Nanobody substitutions against a sensory rhodopsin transducer

The target is the sensory rhodopsin transducer of Flavonifractor plautii, possibly one domain of it.

Target sequence: MGYKYKWYIPDAYLHSRGTGYFTSHEGCAFINETDRDAHVRFTFYFQDREPMTGYTSVVPARRTKHARFDLMENDKGEPVPMNVGYAVVVESDMDMPVQFSHCDTSQPELTFTTTMVPHITLDRED

Starting nanobody, numbered sequentially along the chain: QVQLQESGGGLVQPGGSLRLSCAASGSIASAAQLGWYRQAPGKQREQVATITKSGGTNYADSVKGRFTISRDNAKNTVYLQMNSLKPEDTAVYYCNANPSVNDFWGPPSWGQGTQVTVSS

Co-folded model of the target and the binder:
């Protein structure tokens, strides 16, 4: 499977403390307009430790998908760590719109942010 | 939509143990994450432990080595074994459940809570 398309989310964070009905959560949303399944993988990068790999998702043909980082586990069953800053590299065999959303319930005022993530394809000539 | 009911709380002396249970009204086998949270008076609710569908766990630093989360999908029950209890573990303990990672935008399902009091 060729993962030709990449998106970069340079700043993310999952808080373990919070208030209200929601817990802190964040993740990506996708739309697959095609008649094929899209395959997605996630790599989590940290300031002071090796990246965590092996996180995957499938966006079924003609569907939307929401991949929540706070609910994910990799191929070793490891969850995404909380209370540490990370960046995420998202890769797919399909070019799709990608939205990143972050909900922080660590304060009663609650913060919610969302952004469309443009992909960047670096030319690998030579 | 799943209803959750905690049990097993109570009064215990420092150094003691308790086992909390969280019974679900439906199947938890497909739940992406099950968890235990606690809230002491005047403090924010904090995550204590979570367990993924495949059994991966995450623990708060303050409870690592003392608490163990587990799940029994056949009984639709999540457990928290609490050993070496300290007064600072006094709180209302809540379980929660997140269904499939793929289909859920909203909050988790929460139980009503069970009181744990660690006092001499």
């Amino acid at each position: 499977m060729g993962y030709k398309y990449k998106w970069y989310i340079p700043d993310a964070y999952l808080h373990s403390r919070g208030t209200g009905y929601f817990t802190s959560h964040e993740g990506c949303a996708f739309i697959n307009e095609t008649d094929r399944d899209a395959h997605v993988r996630f790599t989590f990068y940290f300031q002071d430790r090796e990246p965590m790999t092996g996180y995957t998702s499938v966006v079924p043909a003609r569907r939307t998908k929401h991949a929540r980082f706070d609910l994910m586990e990799n191929d070793k069953g490891e969850p995404v760590p909380m209370n540490v800053g990370y960046a995420v590299v998202v890769e797919s065999d399909m070019d799709m719109p990608v939205q990143f959303s972050h909900c922080d319930t660590s304060q009663p005022e609650l913060t919610f942010t969302t952004t469309m993530v443009p992909h960047i394809t670096l030319d690998r000539e030579d | 939509q799943v209803q959750l009911q905690e049990s097993g709380g109570g009064l215990v002396q420092p150094g003691g143990s308790l086992r909390l249970s969280c019974a679900a009204s439906g199947s938890i086998a497909s739940a992406a994450q099950l968890g235990w949270y606690r809230q002491a008076p005047g403090k924010q609710r904090e995550q204590v432990a979570t367990i993924t569908k495949s059994g991966g766990t995450n623990y708060a630093d303050s409870v690592k080595g003392r608490f163990t989360i587990s799940r029994d999908n056949a009984k639709n029950t999540v457990y928290l074994q609490m050993n070496s209890l300290k007064p600072e573990d006094t709180a209302v303990y809540y379980c929660n459940a997140n269904p499939s990672v793929n289909d859920f935008w909203g909050p988790p399902s929460w139980g009503q809570g069970t009181q744990v009091t660690v006092s001499s």

All structures and binding effects described here come from computation, and none is an experimental result.

1. What does p.Val101Thr/p.Asn102Arg do in the binder's CDR3? It is predicted to leave binding about the same, so the starting nanobody remains the parent. Val101 packs against target Leu71, whereas threonine only grazes target Lys65 and His66. Asn102 hydrogen-bonds to Lys65 and rests against it, but arginine finds no lasting partner. Neither original contact appears essential.

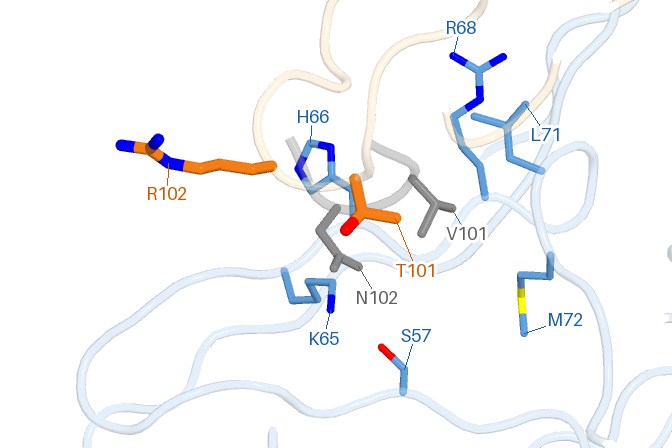
Substitutions p.Val101Thr/p.Asn102Arg near target Lys65, His66 and Leu71, with old side chains in gray, new ones in orange and target residues in blue. Dashes in these pictures mark polar contacts in a single prediction; a bond that most other predictions lack is treated as absent in the text.

2. How does p.Asn98Asp/p.Phe104Val, also in CDR3, fare? The pair is computed to be strongly unfavorable and is dropped. In the parent, Asn98 lies against target Leu71 and Phe104 brushes target Arg68. The candidate has no reliable binding arrangement from which to read new contacts. A charge beside leucine could be costly, as could losing the aromatic ring.

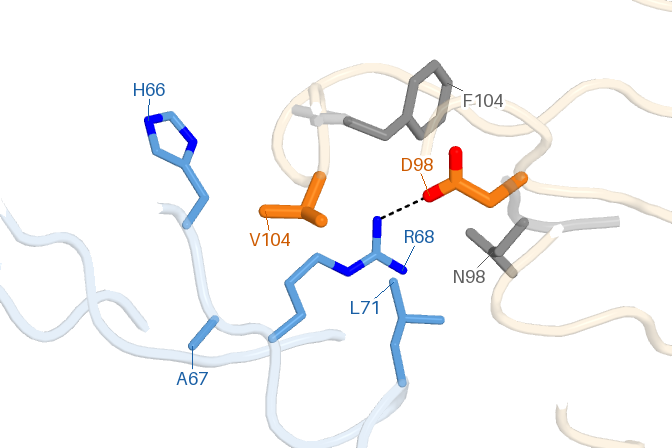
Substitutions p.Asn98Asp/p.Phe104Val with target His66, Arg68 and Leu71.

3. What if both CDR3 asparagines become serine, in p.Asn98Ser/p.Asn102Ser? Predicted binding hardly changes, and the parent stays. Ser98 still packs against target Leu71, while Ser102 gives up the contact with target Lys65. Binder Val101 leaves Leu71, but binder Pro108 gains a backbone hydrogen bond to target Tyr21 and packs on Phe22, perhaps compensating. A small, neutral side chain seems acceptable at 98.

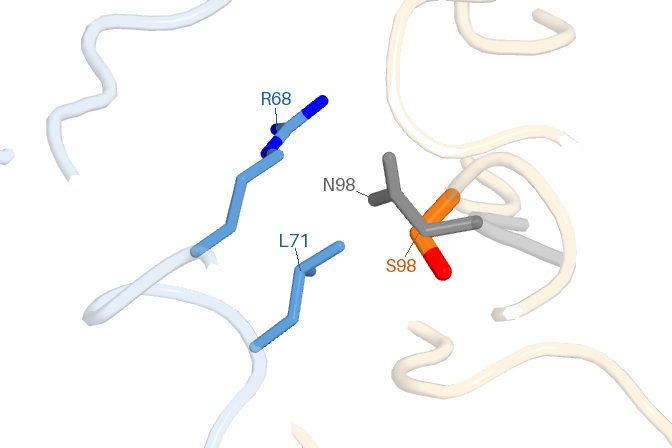
Substitution p.Asn98Ser with target Arg68 and Leu71.

4. And if both become aspartate, in p.Asn98Asp/p.Asn102Asp? This is predicted to impair binding severely and is not kept. The parent's contacts, Asn98 with target Leu71 and Asn102 with target Lys65, cannot be followed because the candidate's placement is uncertain. Aspartate is about the size of asparagine, which points to charge as the difficulty, without showing at which position.

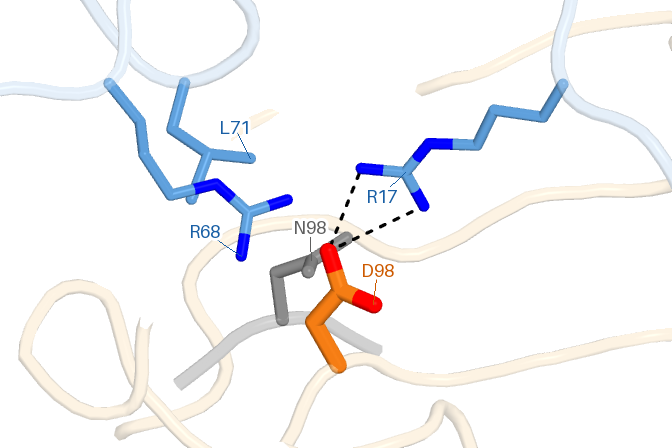
Substitution p.Asn98Asp with target Arg17, Arg68 and Leu71.

5. What comes of p.Asn98Asp/p.Trp105Tyr in CDR3? It is computed to be unfavorable, leaving the parent in place. Trp105 packs against target His66, and tyrosine would offer a smaller surface, although no dependable complex emerges to show this. Asp98 is common to three poorer candidates, suggesting that its charge sits badly beside target Leu71, but it never appears alone.

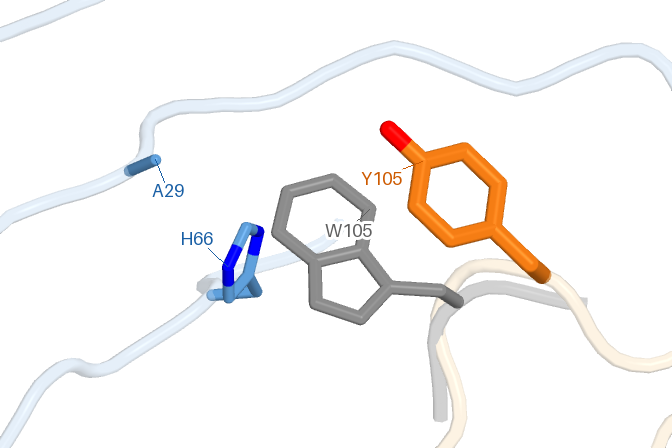
Substitution p.Trp105Tyr with target Ala29 and His66.

6. Does p.Thr57Phe/p.Val101Glu, spanning CDR2 and CDR3, alter anything? The computed effect is roughly neutral, and the parent is retained. Thr57 only skims target Pro79, and phenylalanine makes no persistent contact. Glu101 trades valine's packing on target Leu71 for a light touch on Lys65 and His66, as threonine did. Position 101 therefore seems not to need a hydrophobic side chain.

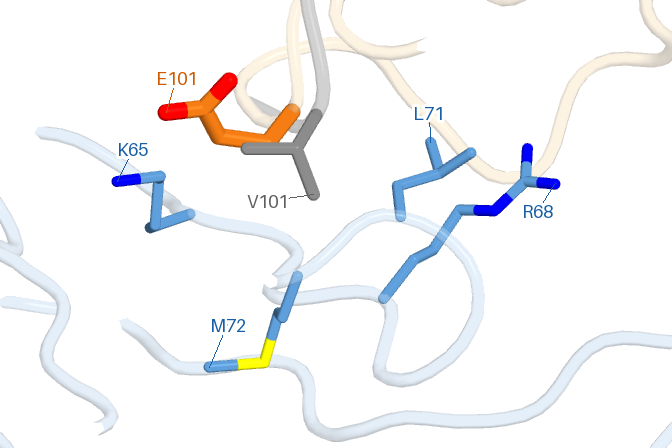
Substitution p.Val101Glu with target Lys65, Arg68 and Leu71.

7. How do the hydrophobic residues of p.Gly56Ile/p.Asn102Phe behave? A large impairment of binding is predicted, and they are discarded. The parent's Gly56, in CDR2, sits lightly against target Glu73 and Gly77, while Asn102 hydrogen-bonds to target Lys65. The candidate cannot be placed with confidence. Since earlier candidates lose that bond harmlessly, added bulk at either site is a likelier cause.

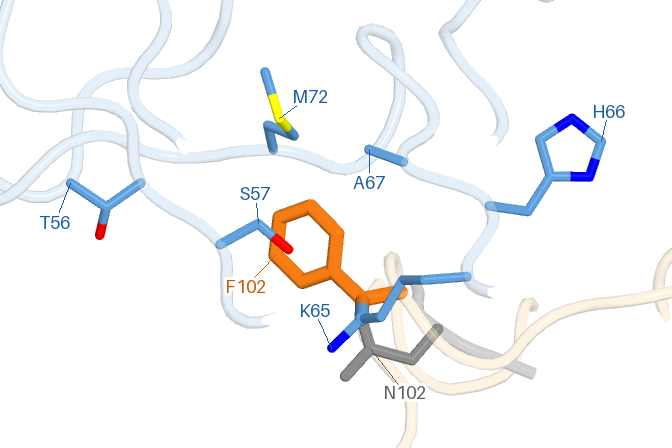
Substitution p.Asn102Phe with target Lys65, His66 and Met72.

8. What about polar residues, in p.Gly56Thr/p.Phe104Gln? They are predicted to impair binding and are not adopted. The parent's light contacts, Gly56 with target Glu73 and Gly77 and Phe104 with target Arg68, give way to an uncertain arrangement. Those contacts explain little. Glycine may permit a backbone shape that CDR2 needs, or the ring at 104 may support CDR3.

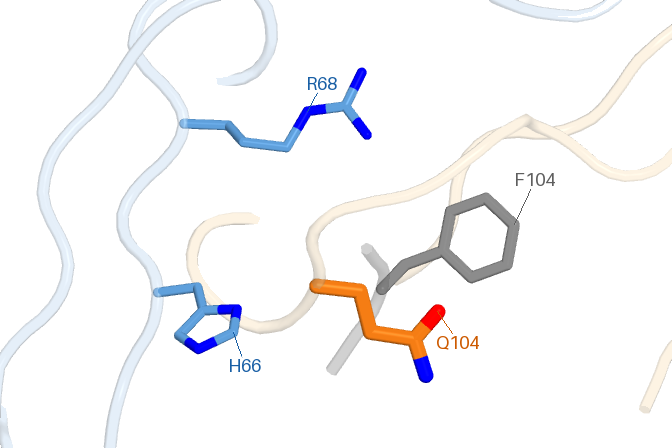
Substitution p.Phe104Gln with target His66 and Arg68.

9. What happens within CDR2 with p.Ser54Asp/p.Gly56Ser? The result is computed to be highly unfavorable, so the parent continues. Ser54 hydrogen-bonds to target Glu73 through both backbone and side chain, with Gly56 close by. No trustworthy complex is obtained for the candidate. Aspartate would replace a hydrogen-bond donor with a charge that repels Glu73, although losing glycine may also contribute.

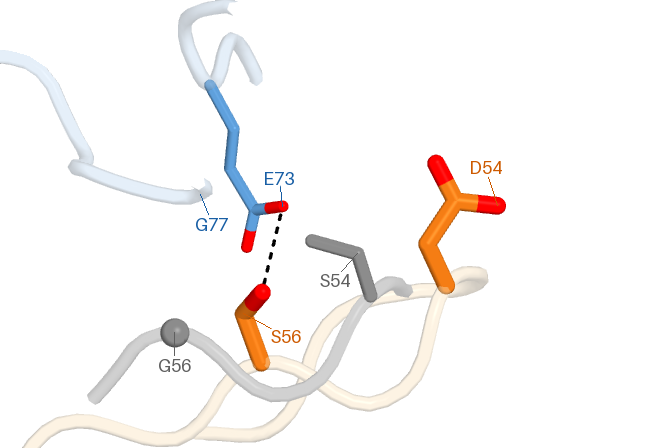
Substitutions p.Ser54Asp/p.Gly56Ser with target Glu73 and Gly77.

10. Where does p.Ser54Phe/p.Asn98Trp lead? Predicted binding is greatly impaired, and neither substitution is carried forward. Large rings replace the serine that bonds to target Glu73 and the asparagine that rests on target Leu71, and the nanobody has no well-defined position. Phenylalanine lacks serine's hydroxyl, and tryptophan may crowd its site. Either could account for the outcome.

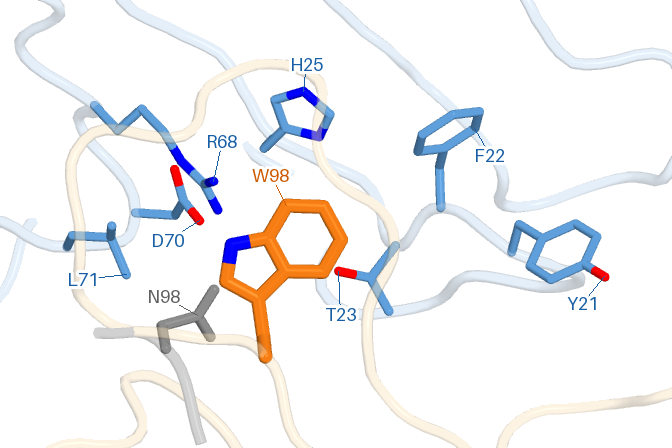
Substitution p.Asn98Trp with target Thr23, Arg68 and Leu71.

11. What is the effect of p.Ala29Ser/p.Asn102Asp, in CDR1 and CDR3? It is predicted to improve binding, and this candidate becomes the parent. Position 29 has no stable target contact before or after. Asp102 still packs against target Lys65 and turns the hydrogen bond into a salt bridge. Binder Val101 and Asp103 gain backbone hydrogen bonds to target Arg68, and binder Phe104 gains one to His25. Charge pairing plausibly helps seat CDR3 against these target strands, though Ser29 could act indirectly. The result also points to Asp98 as the trouble in candidate 4.

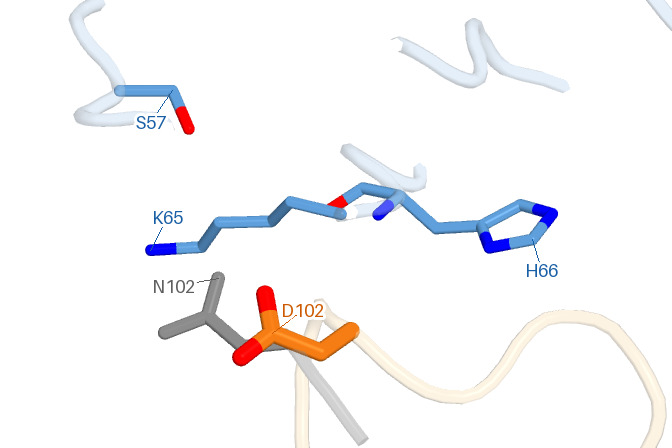
Substitution p.Asn102Asp with target Ser57, Lys65 and His66.

12. How does the new parent respond to p.Gly106Thr/p.Pro107Leu in CDR3? The pair is computed to be favorable and is carried forward. Local contacts persist: position 106 grazes target Phe22 and Arg68, and leucine, like proline, packs on target Tyr21 and Phe22. Elsewhere, binder Asp102 gains hydrogen bonds with target His66, and binder Phe104 settles on target Gly27. Binder Ser54 loses its backbone bond to target Glu73, and binder Val101 its contacts with target Arg68 and Leu71. The benefit may come from a shift of the loop, with neither substitution isolated.

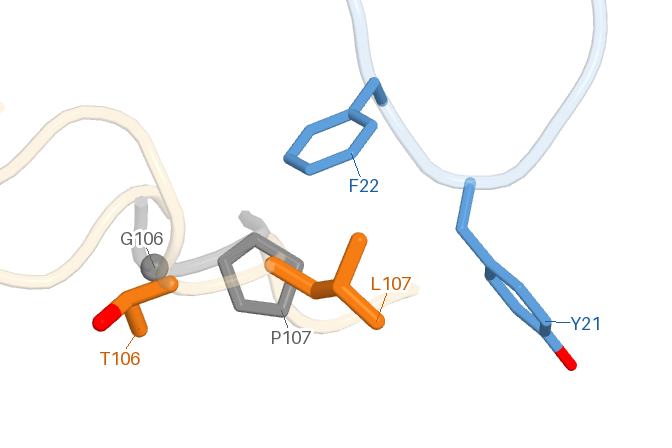
Substitutions p.Gly106Thr/p.Pro107Leu with target Tyr21 and Phe22.

13. What follows from p.Gly56Lys/p.Asn98Phe? It is predicted to impair binding sharply and is set aside. In principle, lysine could pair with target Glu73, which Gly56 grazes, and phenylalanine could cover target Leu71 in place of Asn98. Yet no convincing complex results. This fits limited room at 98, a need for glycine at 56, or both.

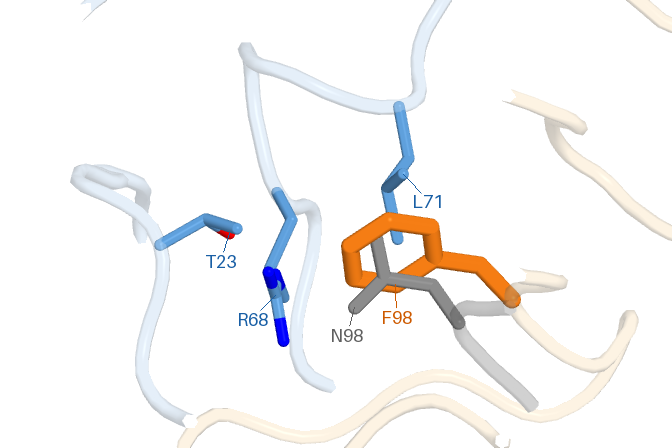
Substitution p.Asn98Phe with target Thr23, Arg68 and Leu71.

14. What does p.Asn58Gln/p.Leu107Pro do, lengthening a CDR2 side chain and restoring the CDR3 proline? An improvement in binding is predicted, making this the parent. Asn58 only packs on target Pro79, whereas glutamine hydrogen-bonds to the backbone of target Val80 and Met82 and packs on Pro81 and Met82. Pro107 keeps leucine's contacts with target Tyr21 and Phe22. Binder Gln47 packs on target Ser16, and backbone bonds form from binder Ser54 to target Glu73 and from binder Asp103 to target Arg68. Glutamine's extra reach is an attractive explanation, though proline may share the credit.

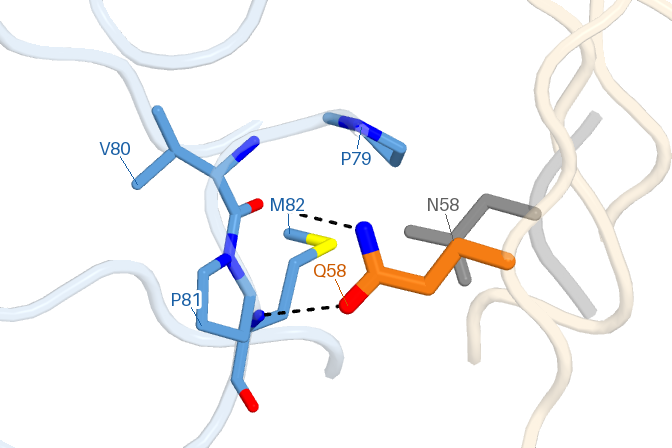
Substitution p.Asn58Gln with target Pro79, Val80, Pro81 and Met82.

15. How do two aspartates fare in p.Thr57Asp/p.Asn96Asp? They are computed to be very unfavorable, and the parent stands. Asp57 loses threonine's faint contact with target Pro79. At the base of CDR3, Asn96 grazes target Thr23, while Asp96 forms a salt bridge with target Arg17. These contacts do not explain the decline. Burying a charge may cost more than the bridge returns, particularly since binder Glu46 already pairs with Arg17.

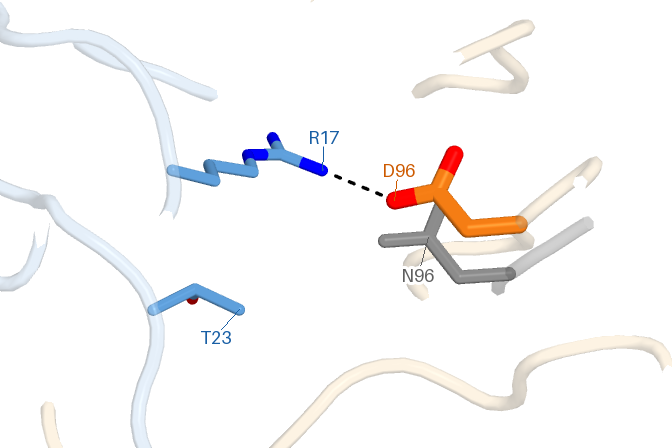
Substitution p.Asn96Asp with target Arg17 and Thr23.

16. What results from p.Ser54Ala/p.Thr106Gln? The candidate is predicted to impair binding and is not retained. Ala54 preserves the backbone hydrogen bond to target Glu73 but loses the one made by serine's hydroxyl. Gln106 brushes target Phe22 and Arg68 much as threonine does. The missing hydroxyl is the more visible cause, consistent with the aspartate and phenylalanine candidates at 54, although Gln106 cannot be excluded.

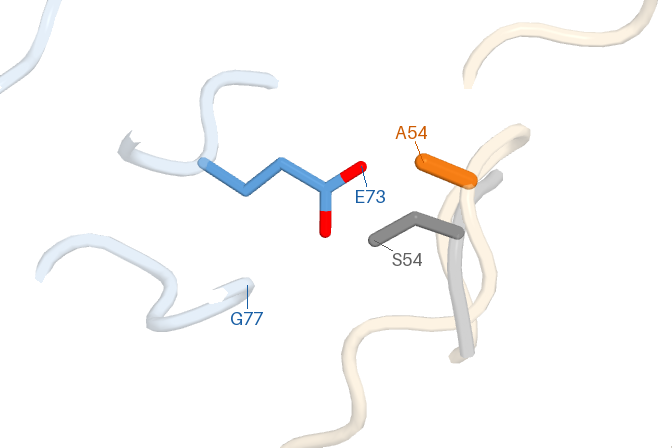
Substitution p.Ser54Ala with target Glu73 and Gly77.

17. What happens to CDR2 with p.Thr57Glu/p.Gln58Val? The change is computed to be unfavorable, so the parent is kept. Glu57 loses the slight contact with target Pro79. Val58 packs on Pro79 but gives up glutamine's hydrogen bonds and packing along target Val80 to Met82. Binder Ala32, Gln47 and Thr52 also lose packing on target Leu71, Ser16 and Glu73, respectively. This supports a long polar side chain at 58, though an acidic residue at 57 may itself be harmful.

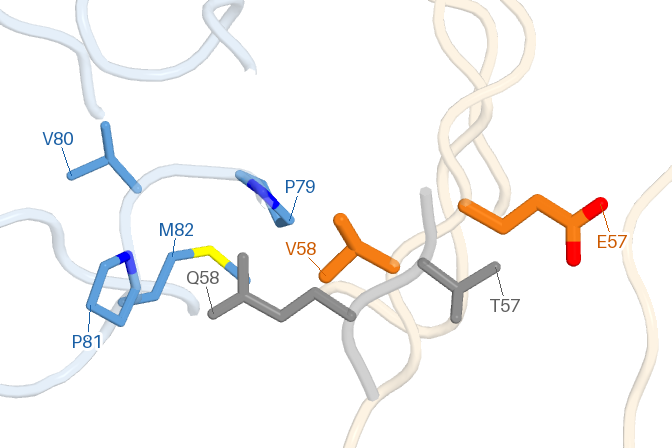
Substitutions p.Thr57Glu/p.Gln58Val with target Pro79, Val80, Pro81 and Met82.

The best design overall is candidate 14, which carries p.Ala29Ser/p.Asn58Gln/p.Asn102Asp/p.Gly106Thr. It is predicted to bind far better than the starting nanobody, with a confidently modelled interface.

Final sequence: QVQLQESGGGLVQPGGSLRLSCAASGSISSAAQLGWYRQAPGKQREQVATITKSGGTQYADSVKGRFTISRDNAKNTVYLQMNSLKPEDTAVYYCNANPSVDDFWTPPSWGQGTQVTVSS

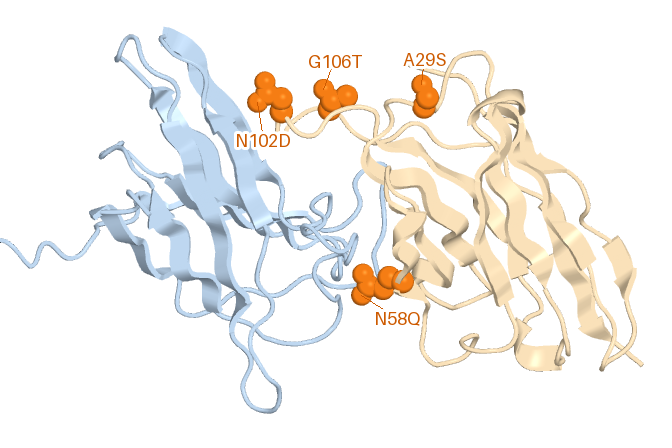
The whole final complex, with the target in pale blue, the binder in pale orange and side chains that differ from the start as orange spheres.

What does this target want from a binder? The predictions favor a broad interface that includes framework residues, which no candidate varies. Binder residues 44 to 47 hydrogen-bond to the target's loop backbone, Glu46 pairs with target Arg17, and binder Tyr37 and Trp110 pack on target Thr23. In CDR1, Ala32 and Gln33 rest on target Leu71.

In CDR2, the predictions favor hydroxyls at 52 and 54 for target Glu73, glycine at 56, and glutamine at 58 to reach the backbone of target Val80 and Met82. In CDR3, they favor a small neutral residue at 98 and aspartate at 102, which in the final model packs on target Lys65 and hydrogen-bonds with His66, without the earlier salt bridge. Aromatic Phe104 lies across target His25 to Gly27, His66 and Arg68, and Trp105 meets target Phe112. Thr106 is retained, with proline or leucine at 107 against target Tyr21 and Phe22. Position 101 appears permissive.

The predictions argue against aspartate or large rings at 98, replacing Ser54, Gly56 or Phe104, and acidic residues at 57 or 96. Because the substitutions come in pairs, these preferences are inferences, firmest where the same pattern recurs with different partners.